# Fitting a minibinder to a Bacillaceae VOC family protein

The site on this VOC family protein from Bacillaceae posed a problem of mixed chemistry. Acidic and basic side chains lay among hydrophobic ones along a helix and its neighboring loops, so a binder had to cover greasy surface without leaving charges buried and unpaired. All structures and outcomes here were predicted by computer, and none was checked by experiment.

Target sequence: MVLQRLSLVTIGCYDLPLLRKFYNNLGWEETDHGYVDYAIFKTAGVLLSLYSVEKLARDTGLEIMKPNTFFKGVTFSINVDKPIQVDETIEVVRGLGGNIIIEPNEPTGSFRSSTFADPENNIWEVAYNPDSTFDERGAMLTI

Starting binder, 63 residues: NEEDEKIMRRYQTLAEILQYLEDEGETNTPAYNEVYDEAVELLRTKKFQKALKRRLKEQAERR

A model of the two together, with the target as the first chain:
């Protein structure tokens, strides 16, 4: 029996200070469990950490991929409560020099989504789905 | 600063109108789309972007 939990996701960083600054500038608060070379953000039910990609790969015994612009095979999602929050998020990211992959594009007042990349091409979707529900922390409960 | 507060209040007003129209089920109307477009346009202005960036920086420094 395997516990059905996703407790923490680690992003391997080529330039940790750069990514740390990006996420701080989004307005996200680090926990006090981080170090100079390890950042942790508390999200709604899942911890997000930033760690050296070389050190992270060392723990697995696998080789790292060189920095590139190819899709890494994973996306993250920020699901929001109102359609305009998709636009708000994207304009914050744009102002920080983040890469907007897909501009907000659905009809207003319905599903609305957009896609951005952080400075190291980690891909985030920002989405409003009127049928979604969330707990008091903002963790998604239903589709 | 006063200019930051002025533009932020303008945006907040638009967002409150959007919320009101959403609560009334009026999201498929020209009025809703016009307010939405105005809000998005304001978000994209250089003045708003600078004000927002300053606010986020101040919040990060206080933590």
């Amino acid at each position: 029996m395997v516990l059905q939990r996703l407790s923490l996701v680690t992003i391997g960083c080529y330039d940790l200070p750069l990514l740390r600054k990006f996420y701080n500038n989004l307005g996200w608060e680090e926990t006090d469990h981080g170090y100079v070379d390890y950042a942790i953000f508390k999200t709604a039910g899942v911890l997000l950490s930033l760690y050296s990609v070389e050190k992270l790969a060392r723990d697995t015994g696998l080789e790292i991929m060189k920095p590139n612009t190819f899709f890494k095979g994973v996306t993250f999602s920020i699901n929001v409560d109102k359609p305009i929050q998709v636009d708000e998020t994207i304009e914050v990211v744009r102002g920080l020099g983040g890469n907007i992959i897909i501009e907000p594009n659905e009809p207003t007042g319905s599903f609305r989504s957009s896609t951005f990349a952080d400075p190291e091409n980690n891909i985030w979707e920002v989405a409003y789905n009127p049928d979604s529900t969330f707990d008091e922390r903002g963790a998604m409960l239903t589709i | 600063n006063e200019e930051d507060e002025k533009i932020m209040r303008r945006y907040q007003t638009l967002a409150e109108i959007l919320q009101y129209l959403e609560d009334e089920g009026e999201t498929n109307t020209p009025a809703y789309n016009e307010v939405y477009d105005e809000a998005v346009e304001l978000l994209r202005t250089k003045k708003f972007q600078k004000a927002l960036k300053r606010r986020l920086k101040e919040q990060a420094e206080r933590r």

Each candidate was built from, and compared with, the best design so far, called the template. Swaps always refer to the binder.

## A39Y and L43S

The A39Y/L43S candidate was predicted to bind far less strongly than the template. On binder helix 2, A39 had grazed target I84, while L43 had rested against target D87, E88 and E91. The candidate had no reliable pose, so crowding by tyrosine and loss of leucine packing both remained possible causes.

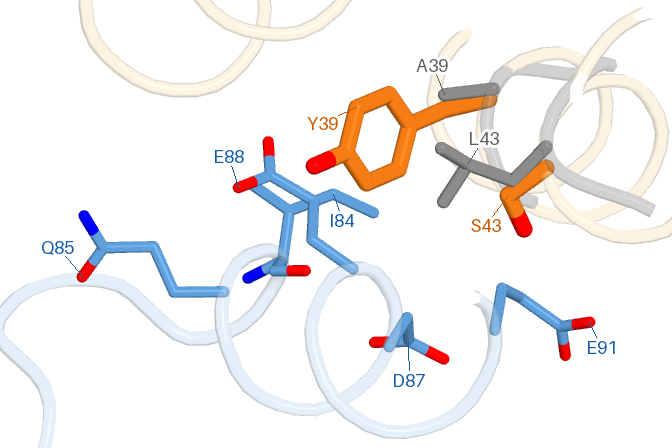
L43S and A39Y, laid onto the template's pose near target I84, D87, E88 and E91, with old side chains gray, new ones orange and target residues blue. Each close-up shows one of several predicted models, with close polar atoms joined by dashes; the discussion ignores those that don't recur across predictions.

## Q49F and L56I

With Q49F and L56I, the binder gained predicted affinity, and this candidate became the template. On helix 3, Q49 had hydrogen-bonded to the backbone of target E91, whereas F49 lay against target G95 and L96. I56 settled onto target G27, which leucine had only brushed. Binder L43 also reached target I84. The added nonpolar contact plausibly outweighed lost hydrogen bonds, including one from binder K53 to the target's G95 backbone.

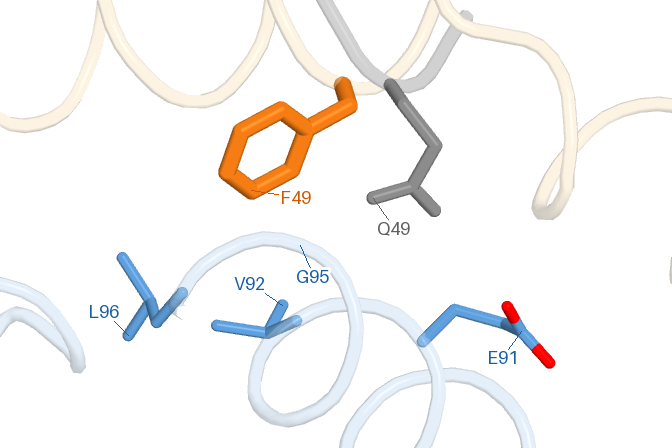
Q49F beside target E91, V92, G95 and L96.

## A39I and R63A

Where A39I and R63A were made, computed affinity fell sharply. I39 packed against target I84, but binder L43 lost that contact, hinting at competition for space. At the binder's tail, A63 still touched target E29 but could not keep arginine's salt bridge. Either swap could have been responsible.

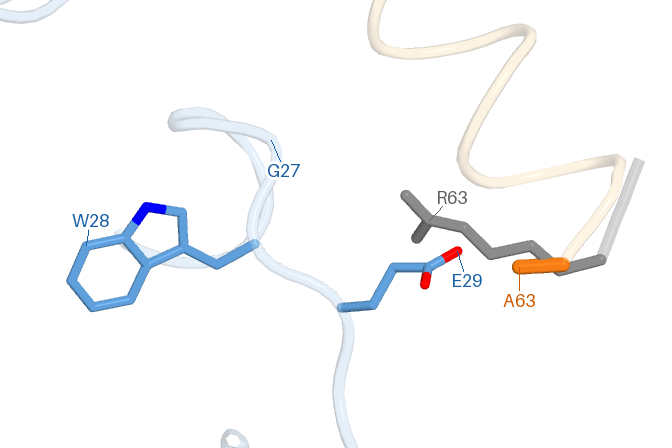
R63A beside target G27, W28 and E29.

## I56M

For I56M, modelled affinity held steady, and the template stayed. Methionine only skimmed target N25, L26 and G27, so isoleucine's closer fit against G27 appeared dispensable.

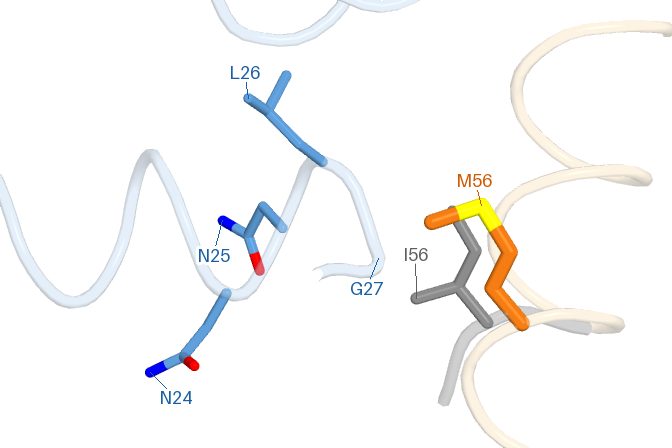
I56M beside target N24, N25, L26 and G27.

## V40K and L43S

All told, the V40K/L43S candidate was expected to bind much more weakly. Binder V40 had packed against target D87, next to the patch covered by L43. Lysine might in principle have paired with that aspartate, but no dependable pose emerged to show it.

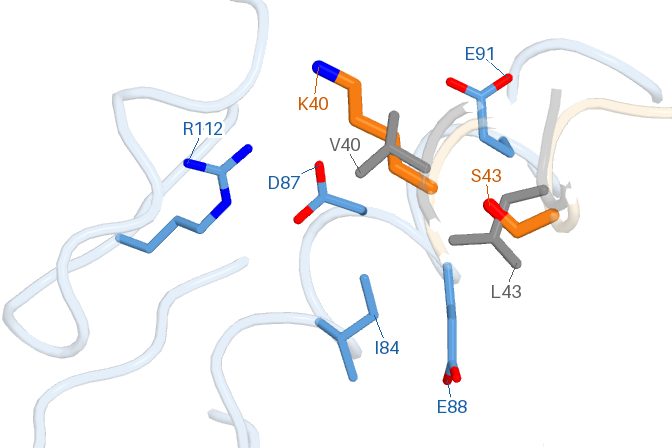
L43S and V40K near target I84, D87, E88, E91 and R112.

## Q19D and R44K

Carrying Q19D and R44K, the binder was predicted to bind better, and both swaps entered the template. On helix 1, D19 replaced a hydrogen bond to target K82 with a salt bridge. On helix 2, K44 kept arginine's salt bridge to target E91 and its proximity to the like-charged target R94. The new charge pair was the visible difference, but this candidate could not separate the swaps.

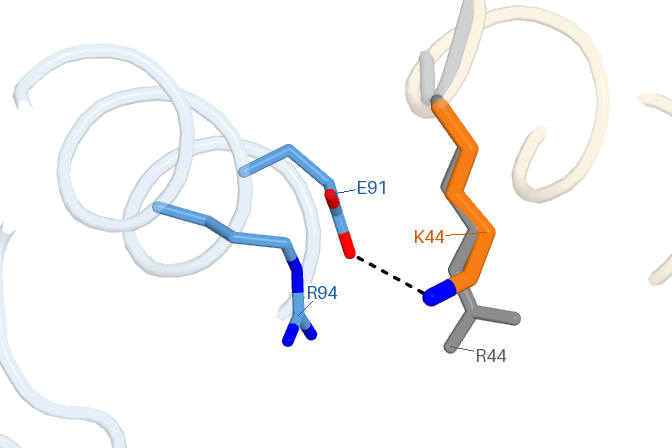
R44K beside target E91 and R94.

## E22S

The E22S candidate seemed, in the model, to bind about as strongly as the template, which was retained. Binder E22 had only grazed target P83 and serine made no lasting contact, so there was probably little to lose.

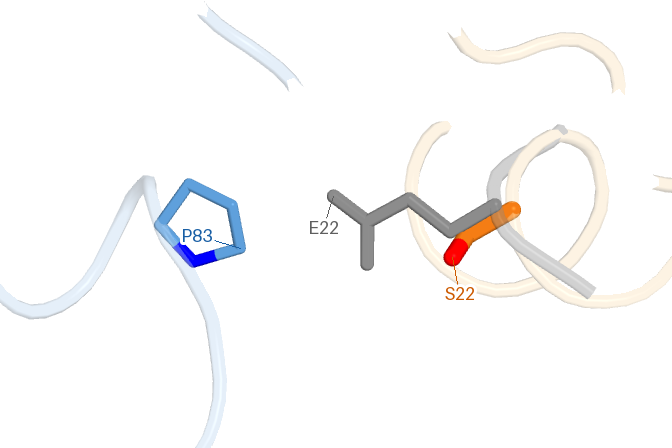
E22S near target P83.

## M8F and L43S

With M8F and L43S, the binder lost much of its predicted affinity. Neither residue at position 8 contacted the target steadily. S43 merely brushed target E91, giving up leucine's broad packing, while binder Y11 lost its hydrogen bond to target E88 and binder K44 its salt bridge. L43S was common to three poor candidates, making it the likely cause, although it was never tried alone.

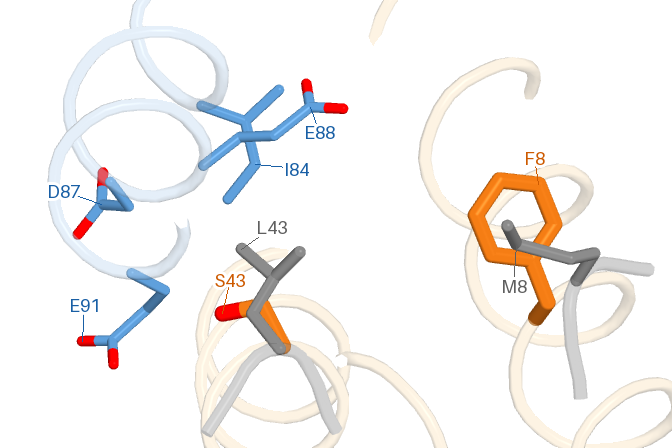
L43S and M8F, with target I84, D87, E88 and E91.

## D19Q

Where D19Q was made, computed affinity was preserved, and the template kept D19. Glutamine gave up the salt bridge and hardly touched target K82. That bridge therefore looked optional, and the earlier gain more likely came from R44K, for reasons its contacts did not reveal.

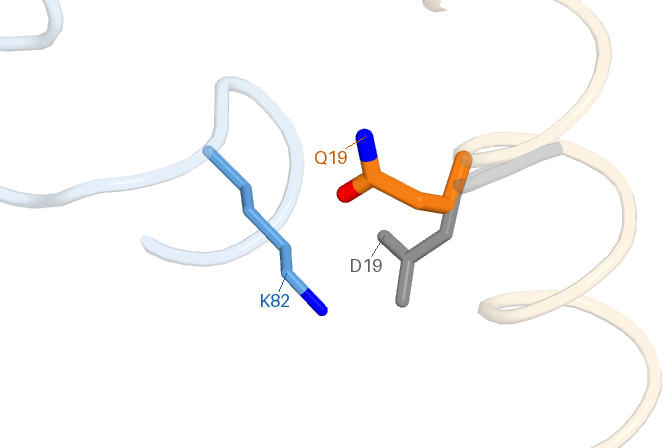
D19Q beside target K82.

## L18M and Y32D

For L18M with Y32D, modelled affinity declined steeply. M18 packed on target I84 as leucine had. On helix 2, Y32 had covered the target loop at T108 and G109, whereas D32 scarcely reached T108. Binder K44 also lost its salt bridge, and binder F49 left target L96. Losing the ring was the likelier cause, since a short, charged side chain covers a loop poorly, but the swaps were not separated.

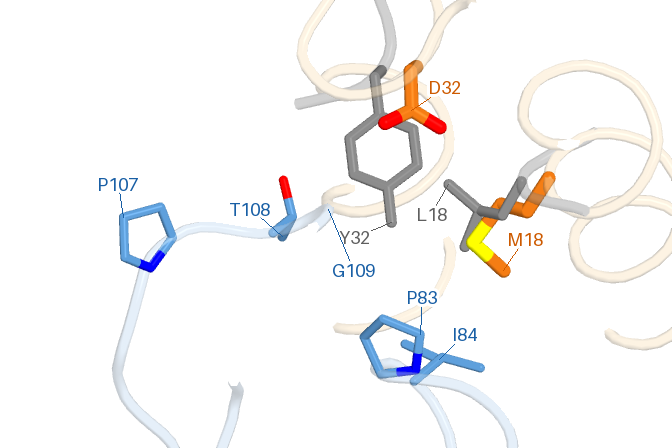
Y32D and L18M near target P83, I84, P107, T108 and G109.

## Y11A and D19Q

The Y11A/D19Q candidate was expected to bind far more weakly. On helix 1, Y11 had both packed against and hydrogen-bonded to target E88, and alanine did neither. Q19 hydrogen-bonded to target K82, while binder R63 lost its hold on target E29. Because D19Q alone had been neutral, the loss pointed to Y11A.

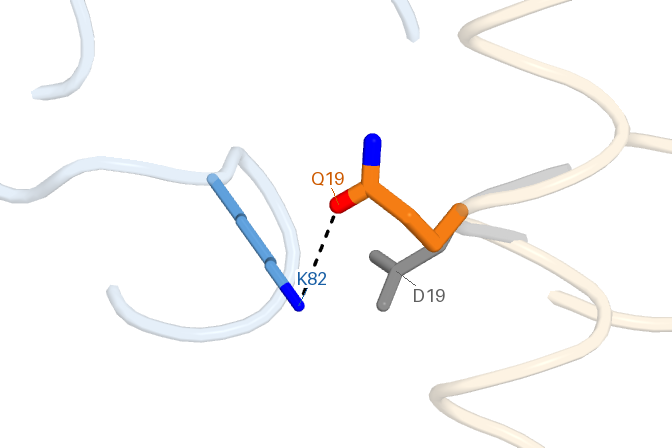
D19Q beside target K82.

## Y11A and D19N

Carrying Y11A and D19N, the binder was predicted to bind much worse than the template. A11 again made no steady contact, and N19 only grazed target K82. A different amide at position 19 thus did not make up for the missing tyrosine.

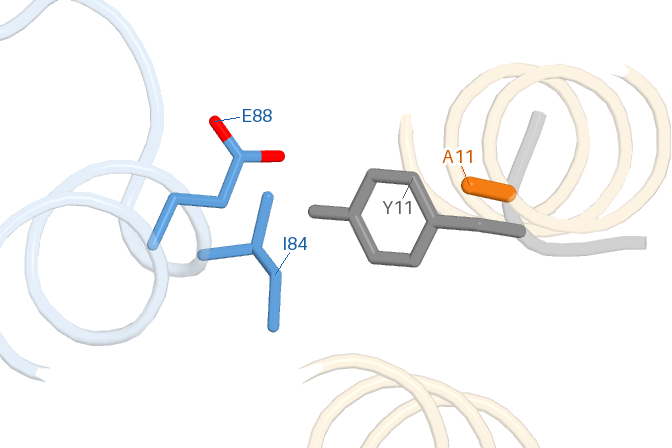
Y11A near target I84 and E88.

## L52V

The L52V candidate appeared, by prediction, to bind more strongly and became the template. Leucine and valine at this helix 3 position both touched target V92 only lightly, so the contacts did not explain the gain.

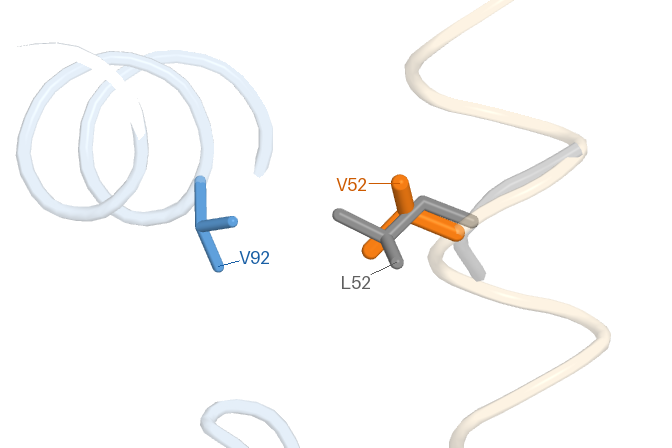
L52V beside target V92.

## V35A and A60R

With V35A and A60R, the binder lost a great deal of computed affinity. Neither V35 nor A60 had contacted the target steadily. R60 reached target N24 and hydrogen-bonded to its backbone, and binder A39 packed against target I84, but binder N33 lost its hydrogen bond to target T108. Trimming V35 may have disturbed the binder's own packing, or R60 may have shifted the pose.

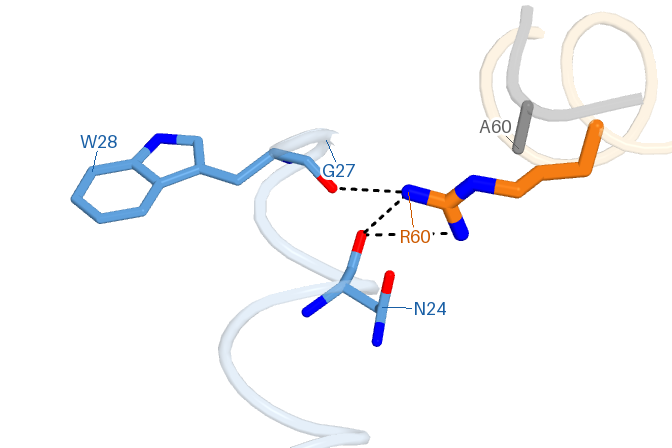
A60R beside target N24, G27 and W28.

## L21Y and N33K

Where L21Y and N33K were made, modelled affinity was maintained, and neither swap was kept. Position 21 stayed off the interface. On helix 2, K33 traded asparagine's hydrogen bond to target T108 for a salt bridge with target E106, apparently an even exchange.

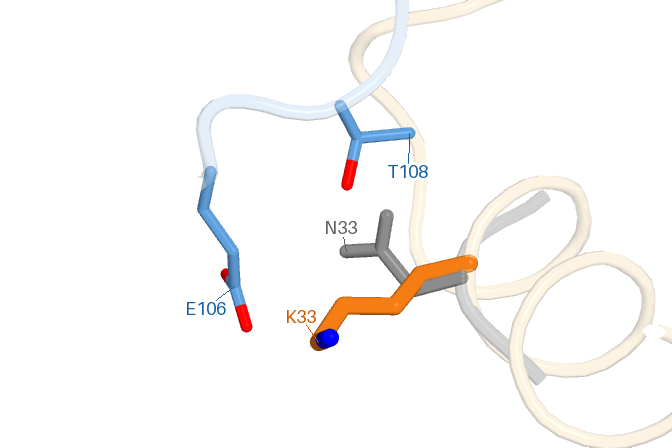
N33K beside target E106 and T108.

## F49Q and I56L

For F49Q with I56L, predicted affinity declined. In the template, F49 covered target V92, G95 and L96, and I56 lay against target N25 and G27. The restored starting residues made only glancing contacts, and binder K44 lost its salt bridge. The earlier tolerance of I56M suggested that phenylalanine mattered more, though position 49 was never changed alone.

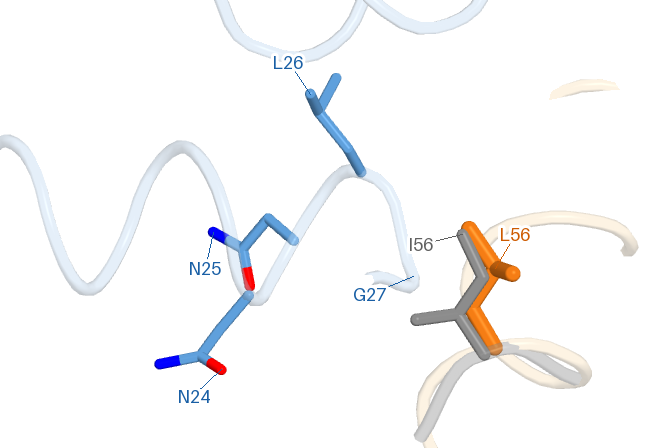
I56L beside target N24, N25, L26 and G27.

## Y36H and L43Y

All told, the Y36H/L43Y candidate was expected to bind far more weakly. Binder Y36 had nestled among target P83, I84, D87, T108 and R112, hydrogen-bonding to D87, R112 and the P83 and I84 backbone. Histidine may have been too short for that network, or tyrosine too bulky in place of L43. With no trustworthy pose, the cause stayed open.

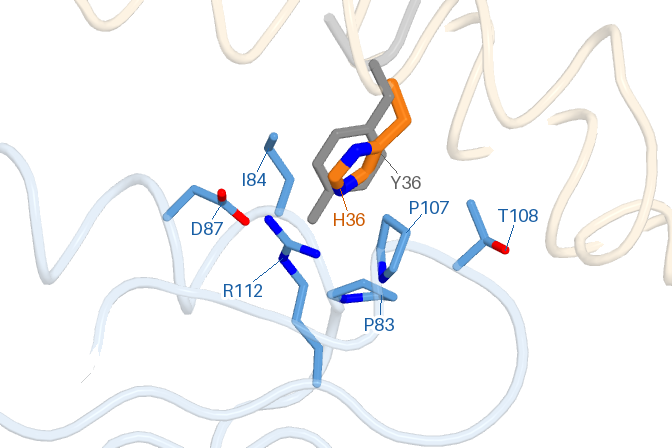
Y36H among target P83, I84, D87, P107, T108 and R112.

## What this target wants

The best design carried Q19D, R44K, Q49F, L52V and L56I. It was predicted to bind far better than the starting binder, with a confidently modelled interface.

Final binder: NEEDEKIMRRYQTLAEILDYLEDEGETNTPAYNEVYDEAVELLKTKKFFKAVKRRIKEQAERR

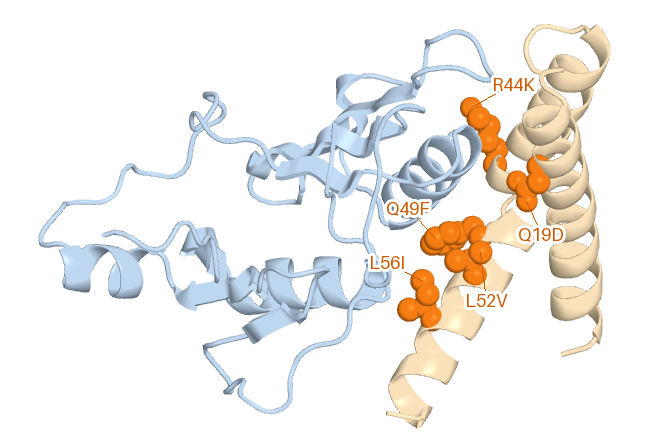
The final complex, with the target pale blue, the binder pale orange and side chains that differ from the start as orange spheres.

The predictions favored aromatic and aliphatic cover over the site, even across its acidic residues. The clearest case was binder Y11, whose ring and hydroxyl both engaged target E88. Paired swaps also supported keeping Y32 over the target's T108–G109 loop, Y36 in the polar network around target D87 and R112, and a mid-sized hydrophobe, L43, across target I84, D87, E88 and E91.

On helix 3, the predictions favored F49 against target V92, G95 and L96, the smaller valine at 52, and isoleucine or methionine at 56. Lysine at binder 44 suited target E91, and R63 at target E29 seemed worth keeping, while binder positions 19, 22 and 33 tolerated other polar residues.

The changes to avoid were those that shrank the tyrosines or L43. Added bulk at 39, lysine at 40, tyrosine at 43 and the V35A/A60R pair were also suspect, though each was seen only as part of a double swap.